Designing a nanobody against the HeH/LEM domain-containing protein

The feature that stands out on this target is a proline lying in a short, mostly nonpolar strand. Its ring gives a binder a firm, greasy surface to press against, while acidic residues follow immediately after it, so one small patch offers both nonpolar and charged partners. The target is the HeH/LEM domain-containing protein, and the binder is a nanobody, a single antibody domain with three variable loops (CDR1, CDR2 and CDR3) on a framework. Nothing here was measured at the bench: every structure and every effect described is computed by a structure prediction model.

Target sequence: MFFRIEKQNEQLVVHQSTLSEHESLGWVVLGPEETKKDDKGLSALKVEELKTMLTEKGIDFDPRAKKDDLIALLSEES

Starting nanobody: QVQLQESGGGLVQPGGSLRLSCIASGRIGSVDLMGWFRQVPGKERTFVSGIEWEEGDTYYVNSVKGRFTISRDRAKNTVYLQMNSLKPEDTAVYYCAAFRSYIYKYYWGQGTQVTVSS

Computed backbone of the complex, before any changes:
């Protein structure tokens, strides 16, 4: 689980294992967050990558679908 | 959609206890984490505690560790926050939240006021 933290108008996203240490340095925890470009964060993927994932899972999608719509399909798969 | 209904806020003296509850309804099966946030007027809403819905792992900010305990009852779709040894600095509106990490989406309750004062 990753968390968004803030100090003096600067924001970072950190792994939960470092959360307590960052708080000790004066960072305030804003809440859970997915990092861009990690394997847990779909929002960090390009549209073409999301379409590839949907195709591999056998999920139909509109070729004109927006990024958020593609992410929603991957998140709601049953 | 996920709907959240909070309860359990109130006025308490320093050192006292409160138990917050939050009942969730809707598409809760896709929620990764449920938890509590708090907001003081003029400041941004900040994280207090969370529990992973499926795995049960818990998270606490340093200021509440050892005093607050988060738990869940998956059969009742309810998350609880047991707040002990309350301090005046815990005074805030507490919001229940549900988080879906894949789409970075928060769902929020209406908020419940917690006031810790002599």

Residues are numbered sequentially along each chain shown, not by an antibody numbering scheme.

The proline is P32 of the target. Beside it in the strand are V28, V29, L30 and G31, with E33 and E34 just beyond. M1 and F3 add a second nonpolar area, and a helix contributes Q16, S20, E23 and S24.

The starting nanobody meets this site with its framework as well as its loops. Binder F47 packs against target F3, V29, G31 and P32, and its backbone hydrogen-bonds with that of V29. Nearby, binder F37 packs on G31, T46 on V28, and V61 on E23 and V29. Binder N62 hydrogen-bonds through its side chain to both the side chain and backbone of S20, and through its own backbone to E23. Binder E44 packs on L30 but sits near target E6, a pairing of like charges. The loops cover the rest: L33, E52 and Y59 reach M1, while F99, Y104 and Y106 gather around P32 and E33.

The first variant carries Y106F. Y106 lies near the end of CDR3, where its side chain hydrogen-bonds to the backbone of target P32 and its ring packs on the same residue. The mutation is predicted to be neutral, and the parent stays as it was. F106 gives up the hydrogen bond but still packs on P32, so the retained aromatic contact probably makes up for much of the loss.

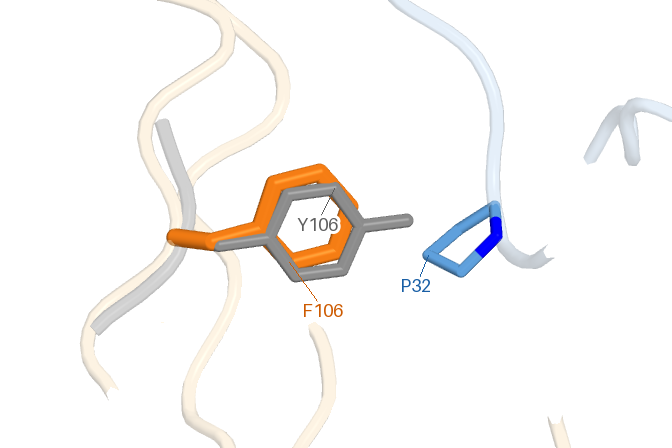
Close-up of Y106F with target P32, the old side chain in gray, the new one in orange and the target in blue, and the old binder laid onto the new pose. The close-ups each come from a single predicted structure, whose polar contacts are dashed; the text counts only contacts that most of the models share.

The next variant combines L33F in CDR1, Y59K in CDR2, and F99W and I103W in CDR3. In the parent, L33 packs on target M1, Y59 on M1, F3 and Q16, and F99 on P32 and E33, while I103 only grazes S75. Together the four mutations are strongly deleterious by prediction, and the parent is kept. The model finds no reliable placement for the new side chains, so their contacts cannot be read. One plausible contributor is K59, which puts a charge where an aromatic ring had faced nonpolar M1 and F3.

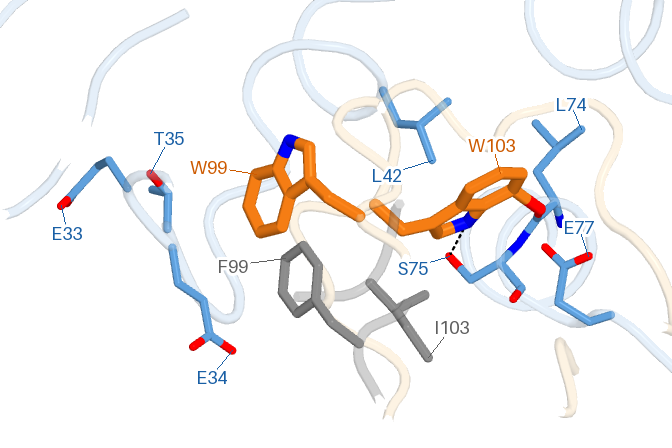
Close-up of I103W and F99W, with target residues including E33, E34, L42 and L74.

Y102F is tried alone. Y102 sits in the middle of CDR3 and packs on target L42. Predicted affinity is essentially unchanged, so the parent remains. F102 packs on E49 instead of L42. Losing the tyrosine's hydroxyl appears to cost little, perhaps because it makes no hydrogen bond to the target in the first place.

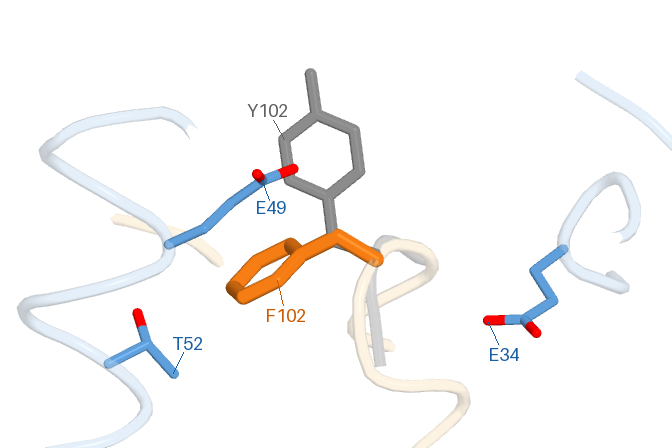
Close-up of Y102F with target E34, E49 and T52, the old binder laid onto the new pose.

Another variant joins S30Q + Y102I + Y104H + Y106M. S30, in CDR1, has no steady partner; Y102 packs on L42; Y104 hydrogen-bonds to and packs on E33; and Y106 holds P32 as described above. The combination is predicted to be neutral, and the parent does not change. Q30 just reaches E49, I102 packs on L42 and M53, H104 moves its hydrogen bond and packing to E34, and M106 still packs on P32, though F47 loses its own contact there. The gains and losses seem to offset each other, with M106 supplying nonpolar bulk against the proline.

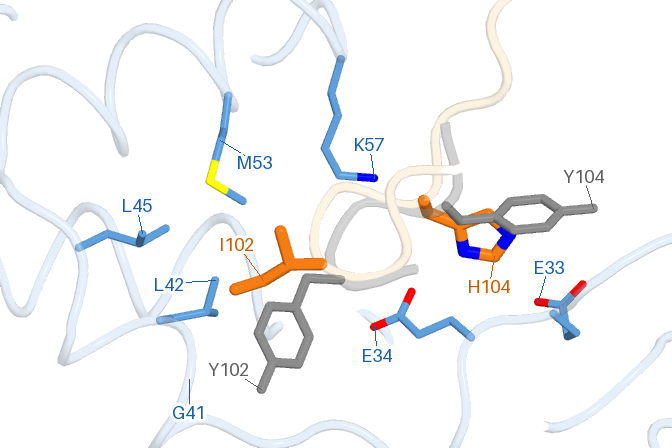
Close-up of Y102I and Y104H, with target residues including E33, E34, L42 and M53, the old binder laid onto the new pose.

L33F returns in a new combination, with Y59M, Y102L and I103F. The residues replaced are the M1 contact at 33, the M1, F3 and Q16 contact at 59, the L42 contact at 102 and the slight S75 contact at 103. Predicted affinity falls, and the parent is retained. No trustworthy placement emerges for any of the four, so the contacts cannot explain the drop. Methionine at 59 is nonpolar but lacks tyrosine's aromatic ring, which may matter.

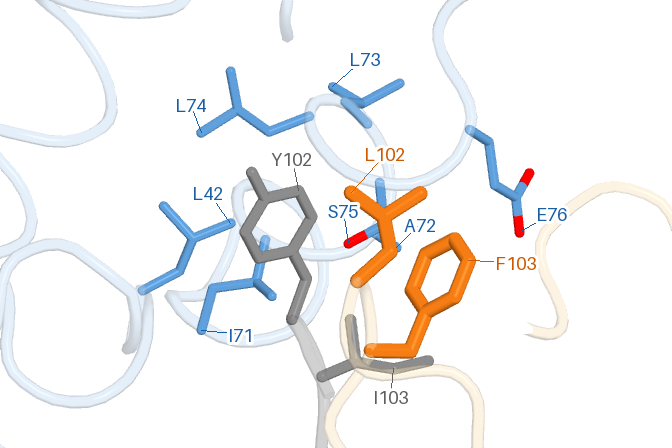
Close-up of Y102L and I103F, with target residues including L42, L74 and S75, the variant laid onto the earlier pose.

The following variant has Y59V, F99Y, S101T and Y106I. Y59 packs on M1, F3 and Q16; F99 on P32 and E33; S101 brushes E34; and Y106 bonds to and packs on P32. The set is predicted to be deleterious, leaving the parent in place. Again the model gives no dependable pose for the new side chains. Valine is much smaller than tyrosine and probably covers less of the M1 and F3 surface, but the four effects cannot be separated.

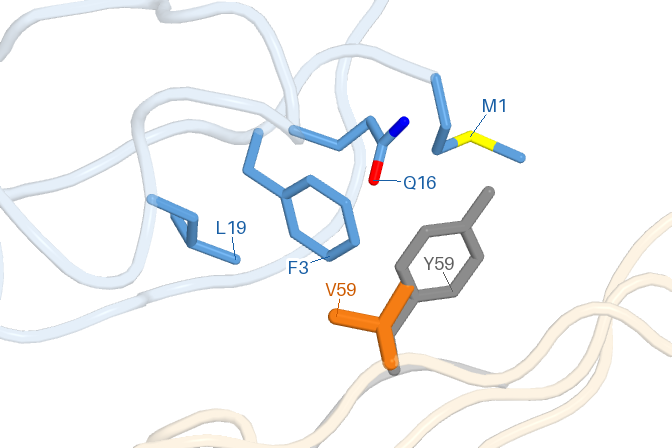
Close-up of Y59V with target M1, F3, Q16 and L19, the variant laid onto the earlier pose.

M34I in CDR1 is now combined with R100F, S101A and Y104W in CDR3. M34 has no steady target contact, R100 grazes S75 and E76, S101 grazes E34, and Y104 hydrogen-bonds to and packs on E33. This time predicted affinity rises, and the variant becomes the parent, carrying all four mutations forward. W104 gives up the hydrogen bond and packs on E34; I34 and F100 have no steady contact, and A101 still only brushes E34. Elsewhere, binder Q1 now packs on E56 and I103 on K57. Tryptophan's broad ring may help at 104, but no single mutation can claim the gain.

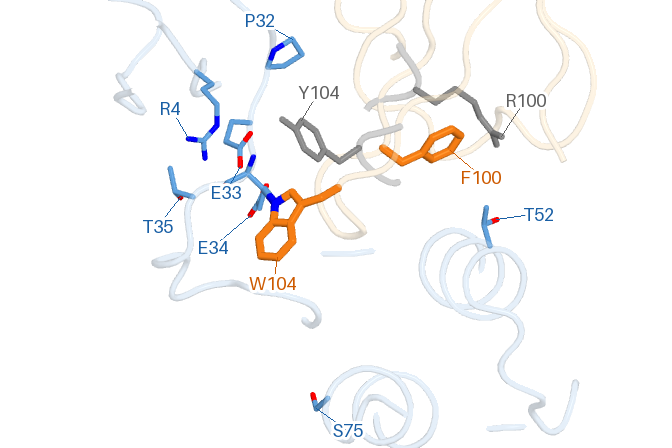
Close-up of Y104W and R100F, with target residues including P32, E33, E34 and S75.

From this new parent comes S30G + L33F + F99M + I103P. S30 touches nothing steadily, L33 packs on M1 and P32, F99 packs on P32 and E33, and I103 packs on M53, E56 and K57. The combination is predicted to be beneficial and becomes the parent in turn. The pose shifts. F33 keeps both M1 and P32, G30 brushes K57, M99 touches M1 and P32 only lightly, and P103 has no steady contact. Binder W104 now packs on P32 and E33, while contacts from Q1 and Y107 to E56 disappear. The extra aromatic packing near P32 may outweigh those losses, though the mutations remain inseparable.

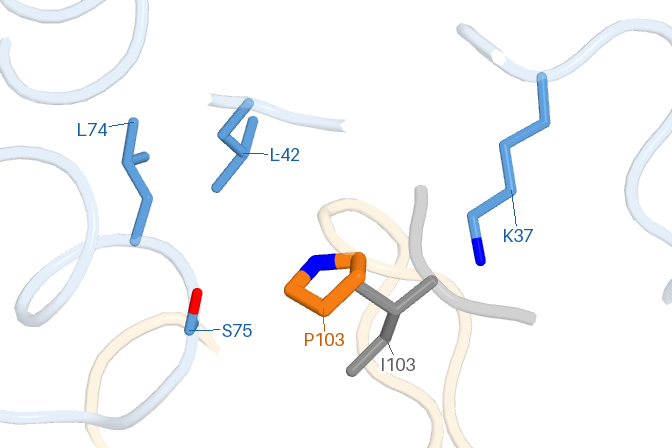
Close-up of I103P with target K37, L42, L74 and S75, the old binder laid onto the new pose.

The next variant contains I28T, G30D and F33Y in CDR1, plus F100I in CDR3. I28 and F100 have no steady contacts, G30 brushes K57, and F33 packs on M1 and P32. Predicted affinity decreases sharply, so the parent stands. Y33 keeps M1 but loses P32; T28, D30 and I100 make no steady contact, and M99 picks up packing on P32. A polar hydroxyl at 33 may suit this nonpolar pocket less well, but the contact changes alone hardly account for so large a drop.

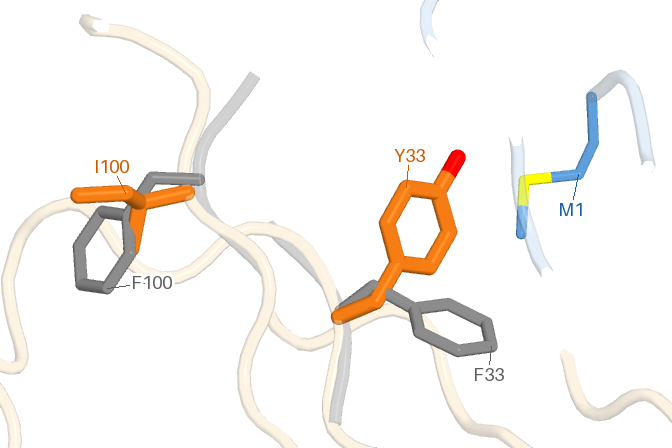
Close-up of F33Y and F100I with target M1, the old binder laid onto the new pose.

K105R changes one CDR3 residue that has no steady target contact. The mutation is predicted to be neutral, and K105 stays in the parent. R105 also lacks a steady contact, although the pose shifts. Both side chains are positively charged, so a small effect is unsurprising.

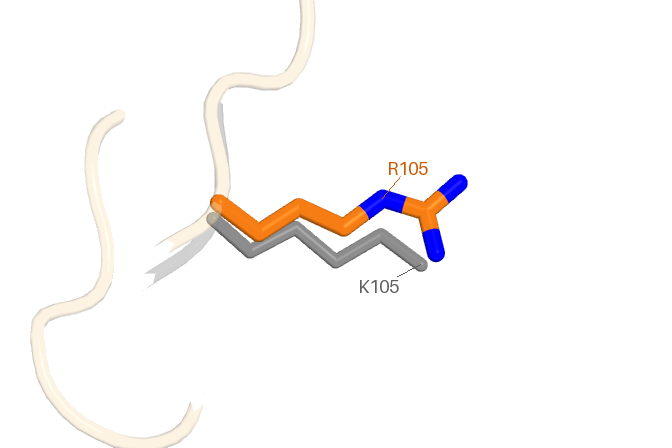
Close-up of K105R, where no target residue lies close enough to be drawn, the old binder laid onto the new pose.

R27Y, I28E and G30Y in CDR1 are tested together with Y102W in CDR3. R27, I28 and Y102 have no steady contacts in the parent, while G30 brushes K57. The variant is predicted to be deleterious, and its mutations are dropped. Yet Y30 gains packing and a hydrogen bond with T52, and W102 packs on L42 and M53; positions 27 and 28 still touch nothing steadily. The visible contacts do not explain this result, a reminder that more contacts need not mean a better predicted binder.

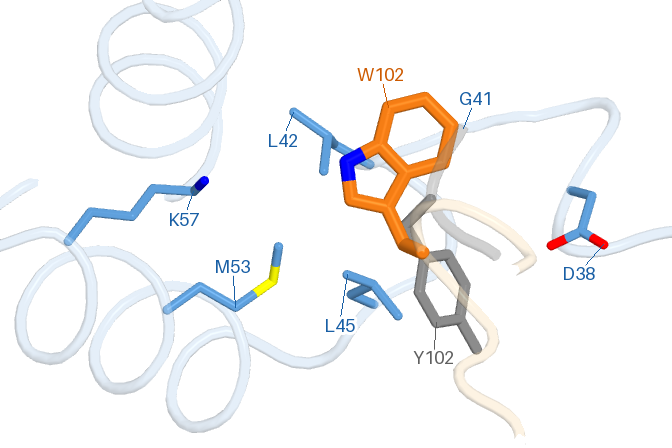
Close-up of Y102W, with target residues including D38, L42, M53 and K57.

Y102Q isolates the same CDR3 position, where the parent's tyrosine has no steady partner. Predicted affinity increases, and Q102 enters the parent. Glutamine has no steady contact either, so the interface does not show where the benefit comes from. Perhaps a polar side chain is simply more at ease than a large aromatic one where no target surface covers it.

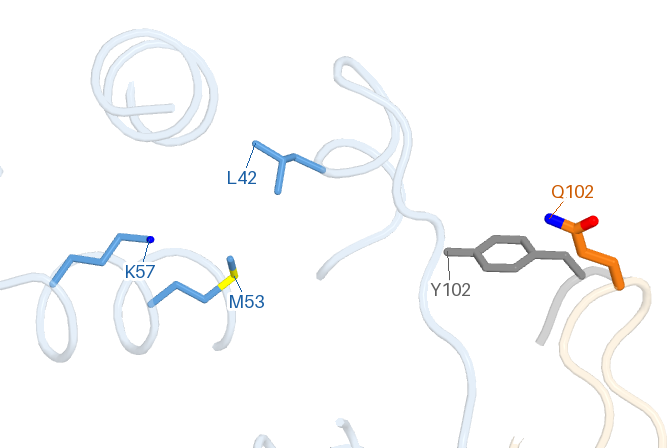
Close-up of Y102Q with target L42, M53 and K57.

Y59A isolates the CDR2 tyrosine that packs on M1, F3 and Q16. Predicted affinity falls steeply, and the parent keeps Y59. A59 only skims F3 and Q16 and no longer reaches M1; F47 also loses its packing on L30, although Y106 gains packing on P32. Alanine's small side chain cannot replace the tyrosine's broad nonpolar surface, the likeliest reason for the loss.

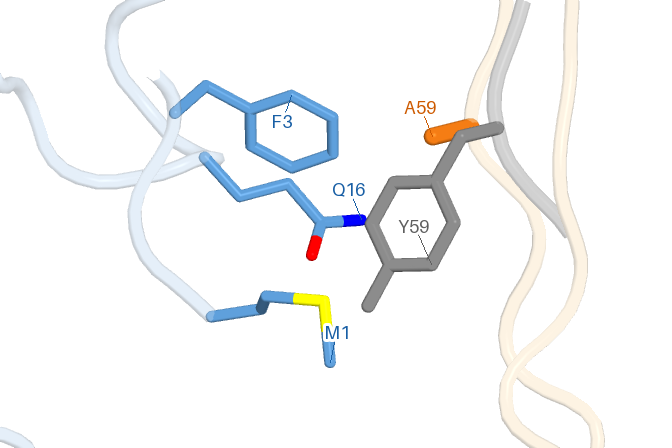
Close-up of Y59A with target M1, F3 and Q16.

E52D in CDR2 joins M99T, A101L and Y106S in CDR3. E52 packs on M1, M99 lightly touches P32, A101 has no steady contact, and Y106 hydrogen-bonds to the backbone of P32. The combination is predicted to be strongly deleterious and is not carried forward. D52 keeps M1, T99 packs on P32 and L101 packs on E33, but S106 loses its steady contact. The pose shifts too: F33 gains F3, and F47 loses L30. Serine may be too small to replace tyrosine at 106, though the other mutations could contribute.

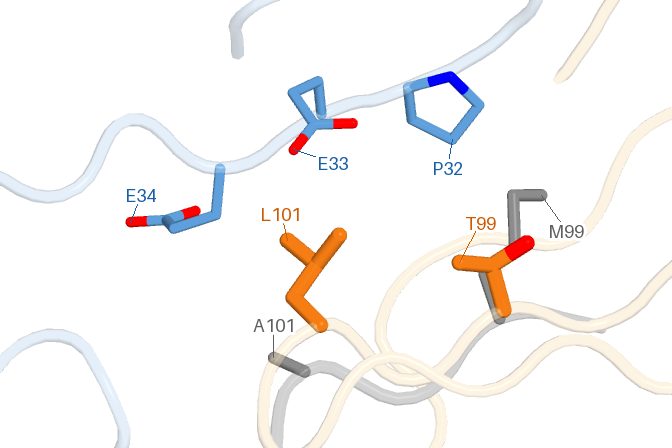
Close-up of A101L and M99T with target P32, E33 and E34, the old binder laid onto the new pose.

The next set is F33N, Y59H, M99Q and Y106F. F33 packs on M1 and P32, Y59 on M1, F3 and Q16, M99 touches P32 lightly, and Y106 hydrogen-bonds to the backbone of P32. Predicted affinity drops heavily, and the parent is unchanged. The new side chains have no reliable placement. More polar residues at 33 and 59 plausibly fit the nonpolar M1 area poorly, but the combination cannot show which change matters most.

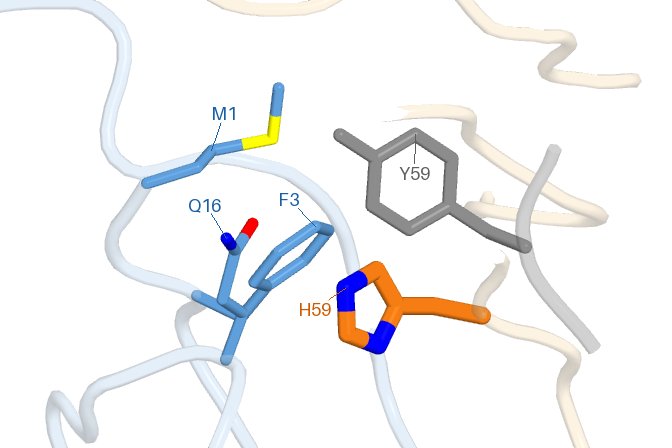
Close-up of Y59H with target M1, F3 and Q16.

F33L, M99L, W104Y and Y106K are then combined. F33 packs on M1 and P32, M99 brushes P32, W104 packs on P32, E33 and E34, and Y106 hydrogen-bonds to the backbone of P32. The result is predicted to be highly deleterious, so the parent holds. L33 retains P32 but loses M1, L99 packs on P32, Y104 keeps only E34, and K106 has no steady contact; F47 also loses L30. The shrinking of aromatic cover around P32 is a reasonable explanation, shared among several mutations.

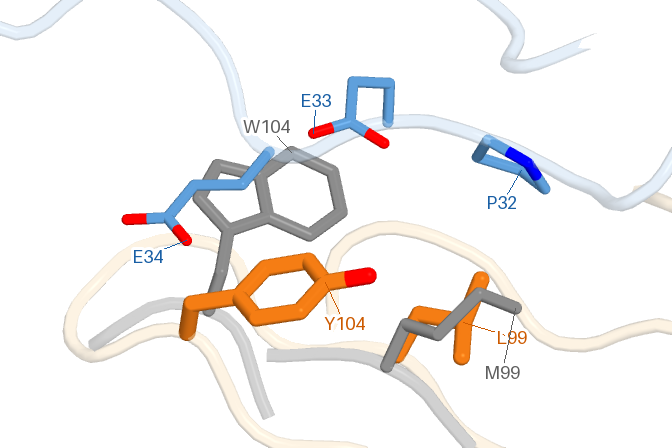
Close-up of W104Y and M99L with target P32, E33 and E34.

The last variant brings together E52F, A101H, W104Y and Y106T. E52 packs on M1, A101 has no steady contact, W104 packs on P32, E33 and E34, and Y106 hydrogen-bonds to the backbone of P32. Predicted affinity again falls by a large margin, and the parent remains. No dependable pose is available for the replacements. Less aromatic surface at 104 and 106 may contribute, but this variant cannot isolate it.

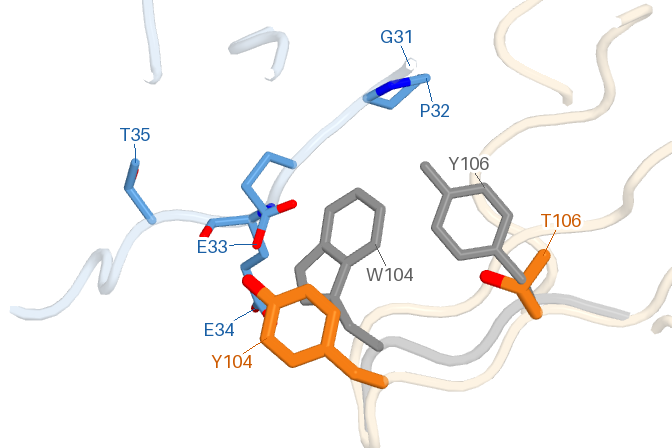
Close-up of W104Y and Y106T, with target residues including P32, E33 and E34, the variant laid onto the earlier pose.

The overall best design is therefore the parent that took up Y102Q. It differs from the start by S30G, L33F, M34I, F99M, R100F, S101A, Y102Q, I103P and Y104W, and its predicted affinity is far higher than that of the start.

Final nanobody: QVQLQESGGGLVQPGGSLRLSCIASGRIGGVDFIGWFRQVPGKERTFVSGIEWEEGDTYYVNSVKGRFTISRDRAKNTVYLQMNSLKPEDTAVYYCAAMFAQPWKYYWGQGTQVTVSS

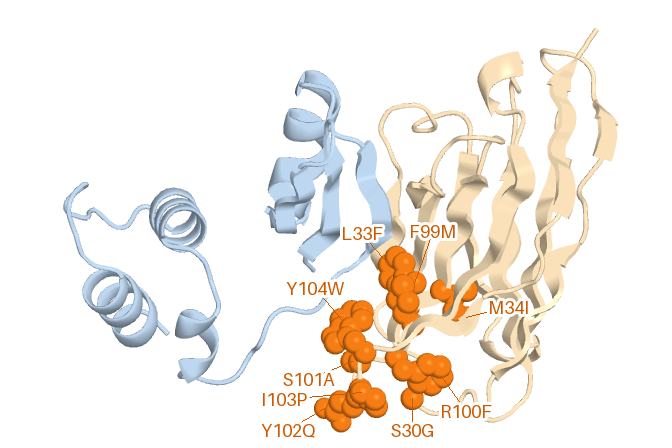
The whole final complex, with the target in pale blue, the binder in pale orange and the side chains that differ from the start as orange spheres.

What this target appears to want is nonpolar, largely aromatic cover over M1, F3 and P32, backed by a few well-placed polar contacts. The clearest lesson is at binder position 59: the predictions favor tyrosine, since alanine alone is strongly deleterious and no variant with another residue there improves on its parent. At 33, they favor phenylalanine in the final setting, though it also appears in two earlier losing combinations, so its value depends on context. At 104, tryptophan covers P32, E33 and E34, and both later combinations containing tyrosine there lose; its separate contribution remains untested.

At 106, the predictions favor keeping a side chain that can cover P32. Phenylalanine alone is neutral in the starting design, so the tyrosine's hydrogen bond is not clearly essential, while serine and lysine lose contact in combinations that fare badly. At 102, glutamine is the supported choice, even though no contact explains it. The framework contacts of F37, T46, F47, V61 and N62 persist in the final model and are sensible to preserve, but none was mutated. E44 remains close to target E6, an unfavorable-looking charge pairing that is also untested. What to avoid, on these predictions, is trimming Y59, stripping aromatic cover from around P32, or adding CDR contacts merely to have more of them.